# Designing a minibinder for a thymidylate kinase-like protein

The target is a thymidylate kinase-like domain-containing protein from Bacillales.

Target sequence: MKIFTEGGFCVSQLRGIILEGFSHAGKTSVLKSLKLMQAQDESAERSVIVLSEHYSQVLHNVRGQFITSSHEEHLQLLNERVAILRQLYEWSTKLGIASRGSRGVFFILERFHLNHRVAYSDKTTNEIEAIEKELLHFGAKCALLTISPEIAELRIQSRTPDEWSNKSSEEIKAAADELLATQWRLRKAAANSVIPTLEINTDNKDWDTYTKEIIRLLD

Starting binder: SEERTFRVLLQAINRANFEDLRKILGIMEQAQAMGPAFTPEDHLDALRANGIDVESILRDLDQ

A model of the two together, with the target as the first chain:
Amino acid sequence: MKIFTEGGFCVSQLRGIILEGFSHAGKTSVLKSLKLMQAQDESAERSVIVLSEHYSQVLHNVRGQFITSSHEEHLQLLNERVAILRQLYEWSTKLGIASRGSRGVFFILERFHLNHRVAYSDKTTNEIEAIEKELLHFGAKCALLTISPEIAELRIQSRTPDEWSNKSSEEIKAAADELLATQWRLRKAAANSVIPTLEINTDNKDWDTYTKEIIRLLD
Amino acid sequence: SEERTFRVLLQAINRANFEDLRKILGIMEQAQAMGPAFTPEDHLDALRANGIDVESILRDLDQ
Repeated sequence: MKIFTEGGFCVSQLRGIILEGFSHAGKTSVLKSLKLMQAQDESAERSVIVLSEHYSQVLHNVRGQFITSSHEEHLQLLNERVAILRQLYEWSTKLGIASRGSRGVFFILERFHLNHRVAYSDKTTNEIEAIEKELLHFGAKCALLTISPEIAELRIQSRTPDEWSNKSSEEIKAAADELLATQWRLRKAAANSVIPTLEINTDNKDWDTYTKEIIRLLD
Repeated sequence: SEERTFRVLLQAINRANFEDLRKILGIMEQAQAMGPAFTPEDHLDALRANGIDVESILRDLDQ
């Protein structure tokens, strides 16, 4: 749904991006670049909000034990984030352009709907589909950050070199294979979602270029 | 003003830990349910009552 202000139309008050990908694919670097570009662009949304992956995690540390959220518990966490966006959407709409300076809100979500689909692939999808439809209504698009198989081992080692410096080549290969398997599952999840998803290969670590592609997706 | 309260709210969301975020959501839902009777100042007071440092946010917005 759109609100238009030019010629009797408002520009949409809410839009945003869902960043998906394994941690070594560069989500943190793209997030940093996105925030900077939005802040520097005078024509961009006045406000940027980040609802980080910290609050939508499948695995929680509770008193020194890792506990996996149930399917229903994880849906509750995601729905709380969507409820915040719904409230912001309604309030920004009430402010209007003529009365409040026509400012939008740019939201960023991390490891959200695709992460859920991968974690609960043996469950029904009707609830996550409802969440995705509402996010689409709020102007969400998804960026899925990926790396090529050829560089997976190098990328893992370069990010945390002390952790991997004493690992065998077999252990490194196994970790890379698991990363690539997770990446494949994320692609499959993206193909089943109504949220439009742009896959961005981040082999070359050209964070600003990737960020410009993501912003263009929202245009 | 409504716009200034909205800006405080956005900064509160960005600063919030998990428990604060749930409190902020509850206040927003209360404001929606009460409509115009829940003033912008009532919103700021509700944030203060829930431990949100509204004064720090206001100082940052005034810079």

All structures and binding effects described here are computed predictions rather than measurements.

## R7M

What happens when R7, in the binder's first helix, becomes methionine?

This arginine rests against the target's R46, placing like charges close together. With R7M, predicted binding is unchanged, so the starting design remains the current lead. M7 lies against both R46 and R103 of the target. Removing the repulsion might seem helpful, but it probably costs little to begin with, perhaps because water screens the charges.

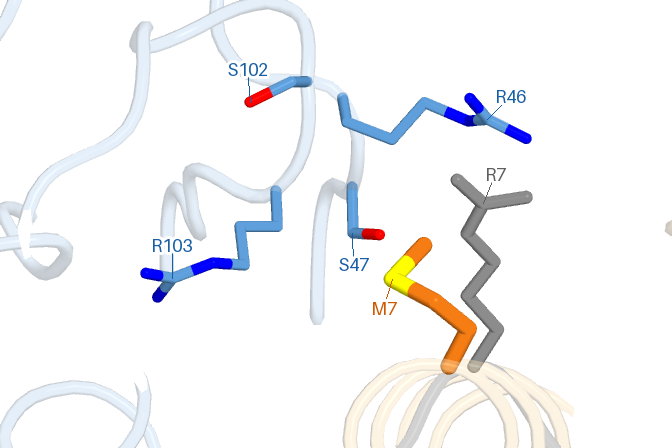
R7M is shown near the target's R46 and R103, with the old side chain in gray, the new one in orange and target residues in blue. Here and below, any dashes link polar atoms that lie close in one sampled model; the discussion ignores those that don't recur across predictions.

## E2A+F18Q

How does the binder respond to alanine at position 2 and glutamine at position 18?

E2, in the first helix, contacts the target's L95, while F18, in the second, sits against its Y55 and L77. The pair scores above the starting design and becomes the current lead, carrying both mutations forward.

A2 only grazes the target's W91 and L95. Q18 keeps the phenylalanine's contacts and adds hydrogen bonds to the target's E80 and R81, which suggests that an amide suits this partly charged patch. Elsewhere, the binder's E3 reaches the target's G101, and its I13 settles against I49 and I84. The hydrogen bonds are a plausible source of the gain, but neither mutation is tested alone.

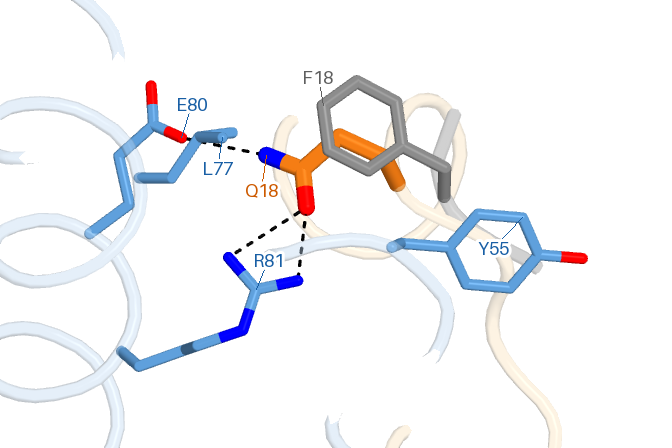
F18Q is shown with the target's Y55, L77, E80 and R81.

## R22K

What does lysine do in place of the binder's R22?

From the second helix, R22 leans on the target's E80 and forms a salt bridge with it. The predicted effect of R22K is negative, and arginine stays. K22 still touches E80, but the salt bridge is gone, as is the contact between the binder's E3 and the target's G101. Charge alone seems insufficient: arginine's longer reach and broad guanidinium group probably meet the carboxylate more easily.

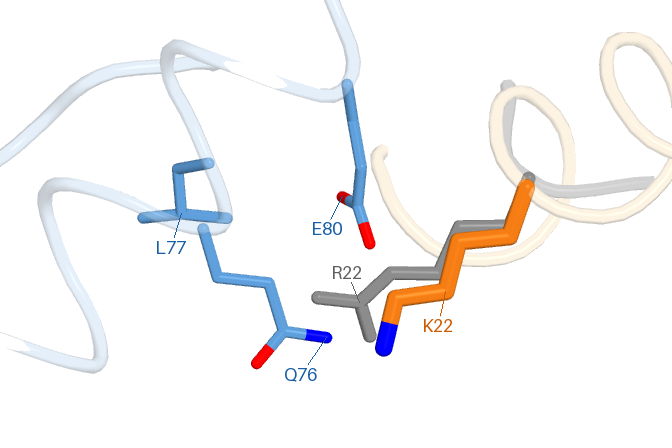
R22K is shown beside the target's Q76, L77 and E80.

## T5V

What follows from exchanging the binder's T5 for valine?

This first-helix threonine lies against the target's W91. The T5V variant is predicted to bind better and takes over as the current lead. V5 makes the same contact, with a methyl group replacing the hydroxyl on a side chain of similar shape. A fully nonpolar surface likely suits the tryptophan ring better. The binder's E3 loses touch with the target's G101 here too, so that contact appears dispensable.

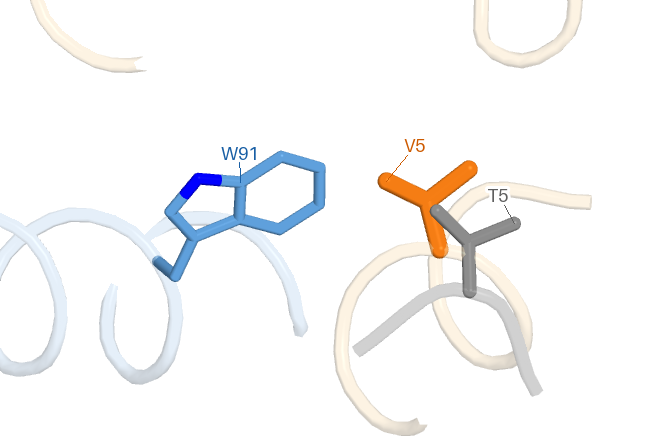
T5V is shown next to the target's W91.

## A2E+E29K

What comes of restoring glutamate at position 2 while reversing the charge at position 29?

The binder's A2 skims the target's W91 and L95, and E29, in the second helix, rests on its Q87. Predicted binding holds level, and neither mutation is kept. E2 brushes the target's W91, K94 and L95, K29 only just reaches Q87, and the binder's Q32 gains a hydrogen bond to the target's E90. Both mutated positions look peripheral, although opposing effects could be cancelling.

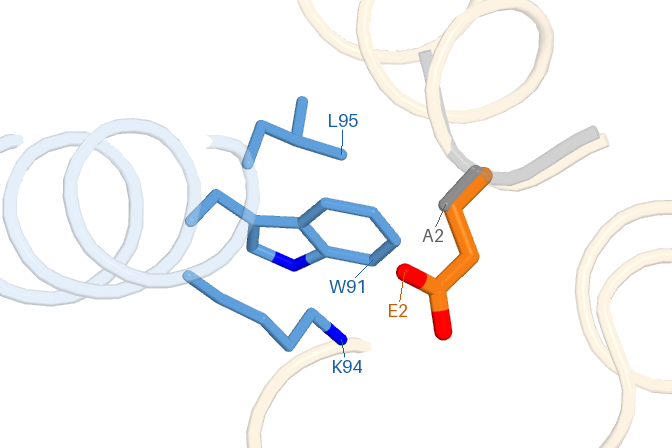
A2E is shown with the target's W91, K94 and L95.

## F6G

How does the design fare with glycine at position 6?

The binder's F6 extends from the first helix among the target's L88, W91, L95 and V105. F6G scores far below the current lead and is dropped. G6 makes no stable contact with the target. Although the binder's A2 now leans on L95, its V5 leaves W91 and its Q32 loses the hydrogen bond to Q87. Removing the ring probably empties a hydrophobic pocket, and glycine's flexibility may also loosen the helix.

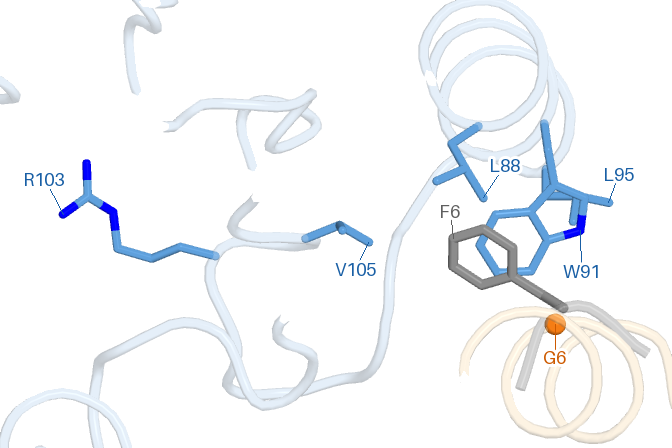
F6G is shown among the target's L88, W91, L95 and V105.

## F6M+Q32V

What about methionine at position 6 together with valine at position 32?

F6 occupies the hydrophobic pocket just described, and Q32, in the binder's second helix, hydrogen-bonds to the target's Q87. Predicted binding is sharply reduced, so the current lead stands.

M6 contacts the target's L88, W91 and I97, giving up L95 and V105. V32 rests on the target's E90, and its side chain cannot hydrogen-bond. The binder's L10 picks up the target's S47, while its Q18 slips off Y55. A flexible chain may fill the pocket less well than a flat ring, but the lost bond to Q87 could matter too, and this trial cannot separate them.

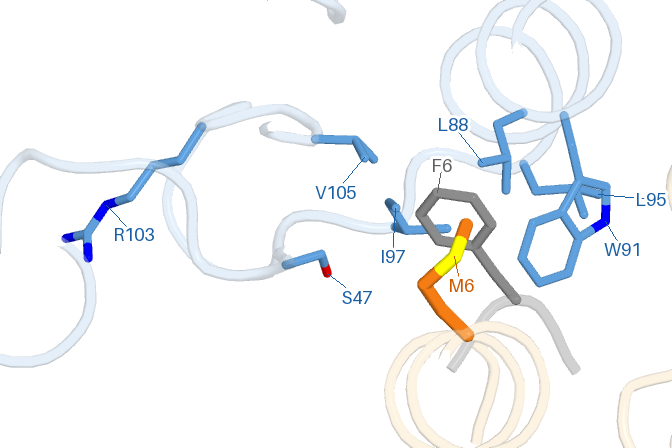
F6M is shown with target residues including L88, W91, L95, I97 and V105.

## R7Q

How does glutamine compare with arginine at the binder's position 7?

R7 in the current lead still sits near the like charge of the target's R46. R7Q makes no appreciable difference to predicted binding and is not adopted. Q7 has only a glancing contact with the target's S47. With charged, nonpolar and neutral polar side chains performing alike, this position seems to contribute little.

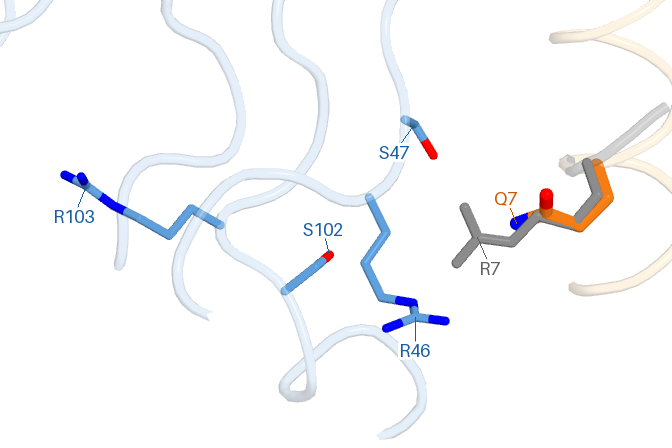
R7Q is shown near the target's R46, S47 and R103.

## L21D

What is the effect of aspartate in place of the binder's L21?

This second-helix leucine nestles against the target's L51, R81 and I84. The predicted effect is strongly negative, and leucine is retained. The variant cannot be placed reliably on the target, so there are no new contacts to interpret. A likely explanation is that a short, charged side chain gives up hydrophobic packing and is costly to bury beside L51 and I84, even with R81 nearby.

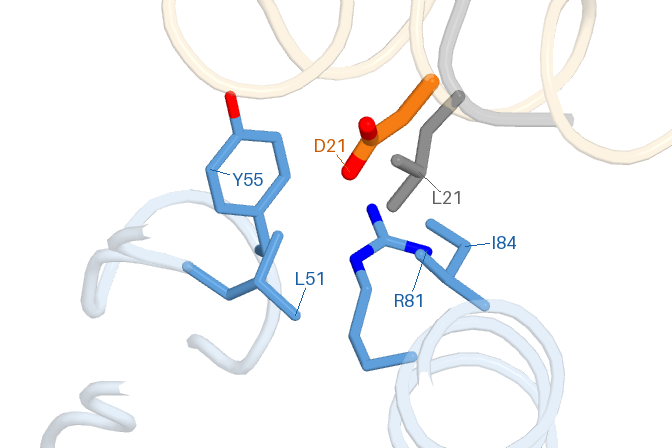
L21D is shown with the target's L51, Y55, R81 and I84.

## Q18D

And if aspartate goes in at the binder's position 18?

Q18 touches the target's Y55 and L77 and hydrogen-bonds to its E80 and R81. The Q18D variant is predicted to bind much worse, so glutamine stays. D18 keeps only the Y55 contact, and the binder's L25 also parts from E80. Aspartate is probably too short to span this patch. It also lacks glutamine's hydrogen-bond donor and brings a negative charge toward E80.

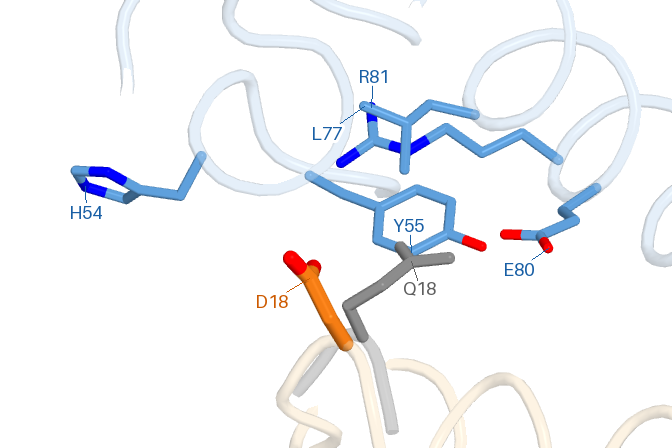
Q18D is shown with the target's Y55, L77, E80 and R81.

## A31G

What happens when the binder's A31 becomes glycine?

A31 lies in the second helix and has no lasting contact with the target. Predicted binding is improved, and A31G joins the current lead. G31 makes no lasting contact either, but the binder's M28 now rests on the target's W91. Losing the methyl group may allow a small repacking. That explanation is tentative, since glycine usually destabilizes helices and the contacts at position 31 do not account for the gain.

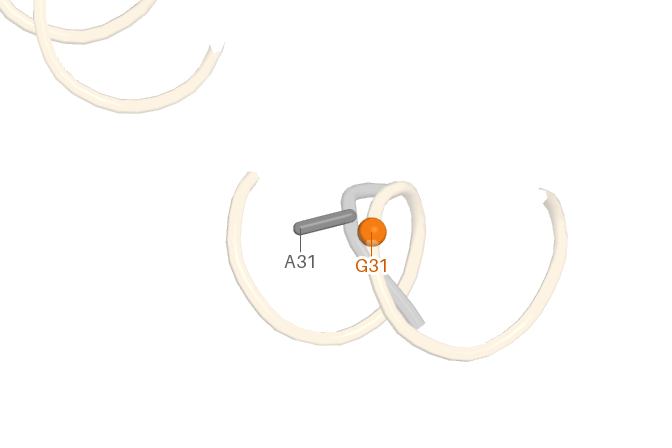
A31G is shown with no target residue close enough to be drawn.

## F6Y

How does tyrosine fare at the binder's position 6?

F6 now contacts the target's L88, W91, S92 and L95. F6Y scores about level with the current lead, which keeps phenylalanine. Y6 holds on to L88, W91 and L95 and trades S92 for R103. Taken with the glycine and methionine variants, this suggests that the pocket favors an aromatic ring and tolerates an added hydroxyl.

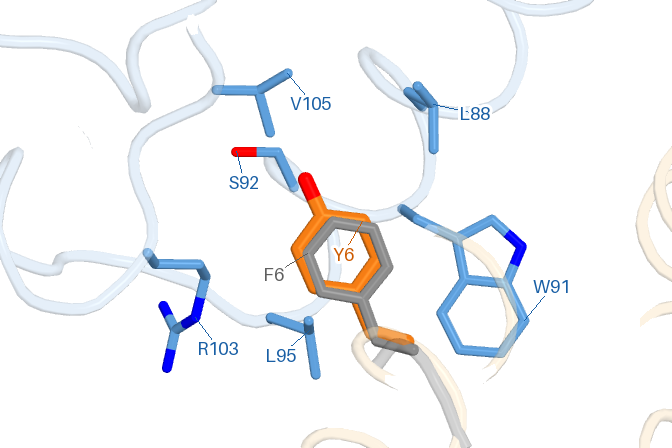
F6Y is shown among the target's L88, W91, S92, L95 and R103.

## E29D

What does shortening the binder's E29 to aspartate do?

E29 lies against the target's Q87. The predicted effect is neutral, and glutamate remains. D29 forms a hydrogen bond to Q87, but such a bond can bring little net benefit when it merely replaces bonds to water. That reading fits the earlier tolerance of lysine here, in combination with A2E.

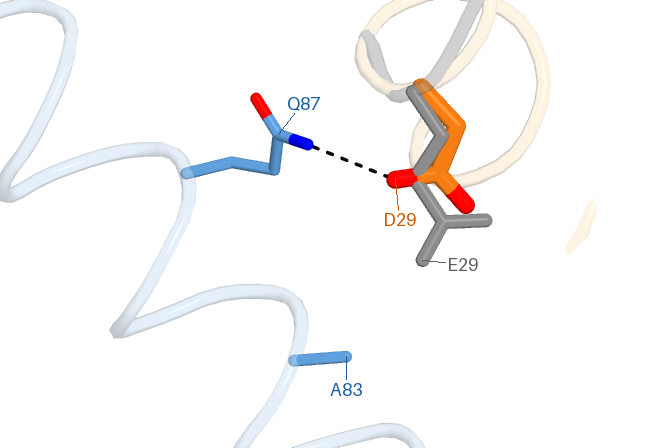
E29D is shown beside the target's A83 and Q87.

## L10M

How does methionine perform in place of the binder's L10?

From the first helix, L10 touches the target's S47, I49, L88 and V105. Predicted binding is essentially unchanged, and the mutation is left out. M10 keeps S47 and I49 but loses L88 and V105. The contacts do not explain why that costs so little, though a similarly sized nonpolar chain may cover the site well enough.

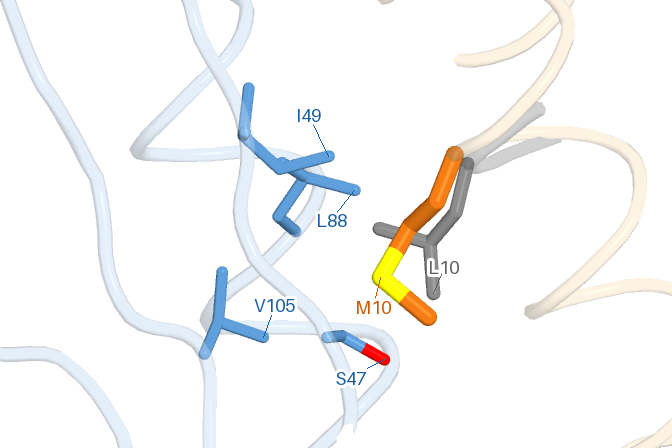
L10M is shown with the target's S47, I49, L88 and V105.

## V5Y+L25V

What results from a larger residue at position 5 and a smaller one at position 25?

The binder's V5 rests on the target's W91, while L25, in the second helix, lies across its E80, A83 and I84. The pair scores far below the current lead and is discarded. No dependable binding arrangement emerges. Tyrosine may crowd W91, or valine, shorter and less suited to helices than leucine, may leave a gap over I84. Either or both could be responsible.

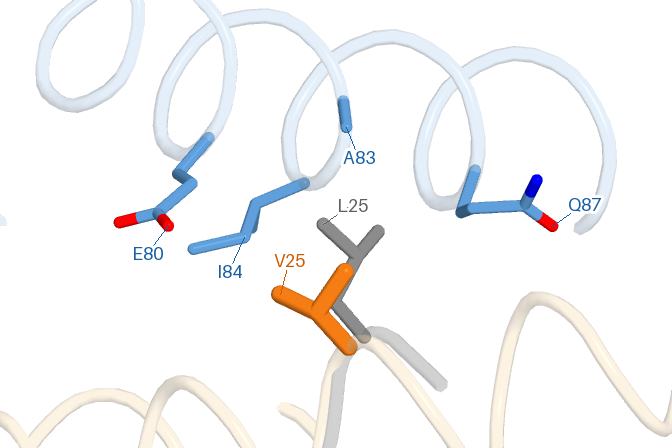
L25V is shown with the target's E80, A83, I84 and Q87.

## N14E+N17A

How does the binder respond to glutamate at position 14 and alanine at position 17?

N14, in the first helix, hydrogen-bonds to the backbone of the target's V48 and V50 and touches I49. N17, in the following loop, rests on the target's Y55. This variant is predicted to bind far worse, and neither mutation is kept.

E14 contacts V50 and keeps the backbone bond there but loses the one to V48, while A17 hardly reaches Y55. The binder's R7 gains a hydrogen bond to the target's S47, but its L10, Q18 and L21 lose I49, Y55 and R81, respectively. An amide can both donate and accept hydrogen bonds along a strand, whereas a carboxylate only accepts. That may explain the loss, though N17A could contribute as well.

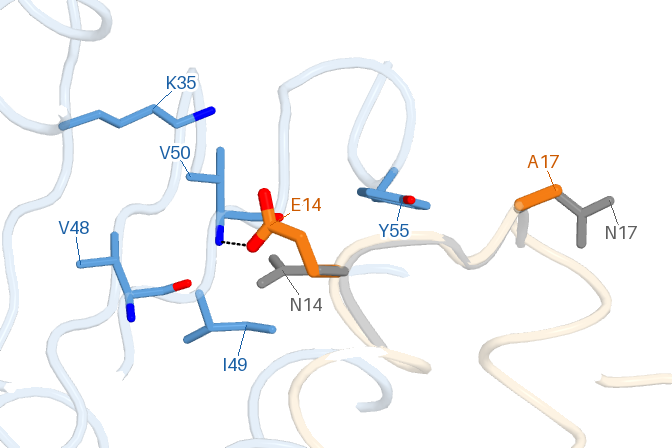
N14E+N17A is shown with target residues including V48, I49, V50 and Y55.

## The resulting design

The best design overall carries E2A+T5V+F18Q+A31G. It is predicted to bind far better than the starting binder, and its interface is modelled with confidence.

Final binder: SAERVFRVLLQAINRANQEDLRKILGIMEQGQAMGPAFTPEDHLDALRANGIDVESILRDLDQ

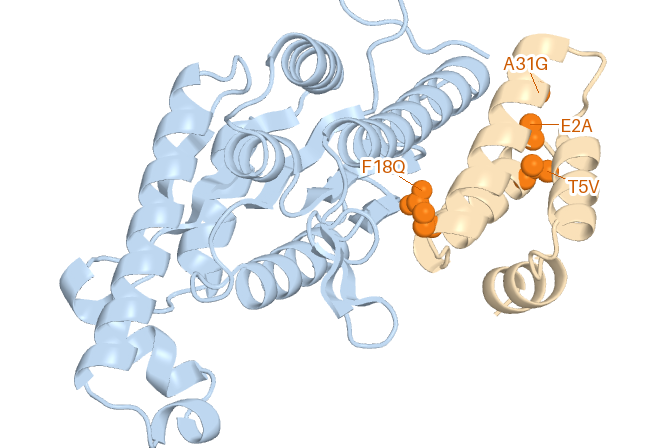
The whole final complex is shown with the target in pale blue, the binder in pale orange and the side chains that differ from the start as orange spheres.

## What does this target want from a binder?

The predictions favor a hydrophobic core with well-matched polar contacts around it. Binder position 6 does best with phenylalanine or tyrosine against the target's L88, W91 and L95, and position 21 favors leucine over aspartate beside I84. Valine is preferred to threonine at position 5, against W91, and position 10 accepts leucine or methionine. The binder's L9, I13, L25, M28 and H43 complete the modelled packing, though none is varied alone.

Among polar contacts, the predictions favor glutamine at binder position 18, bonding to the target's E80 and R81, and arginine at 22, pairing with E80. The binder's N14 on the target's strand backbone, N17 on Y55 and Q32 on Q87 look worth keeping, although that evidence comes from paired mutations. Glycine is favored at position 31 for uncertain reasons, while positions 7 and 29, and probably 2, allow variety.

The predictions argue against removing the ring at position 6, placing aspartate at 18 or 21, replacing R22 with lysine, or combining tyrosine at 5 with valine at 25.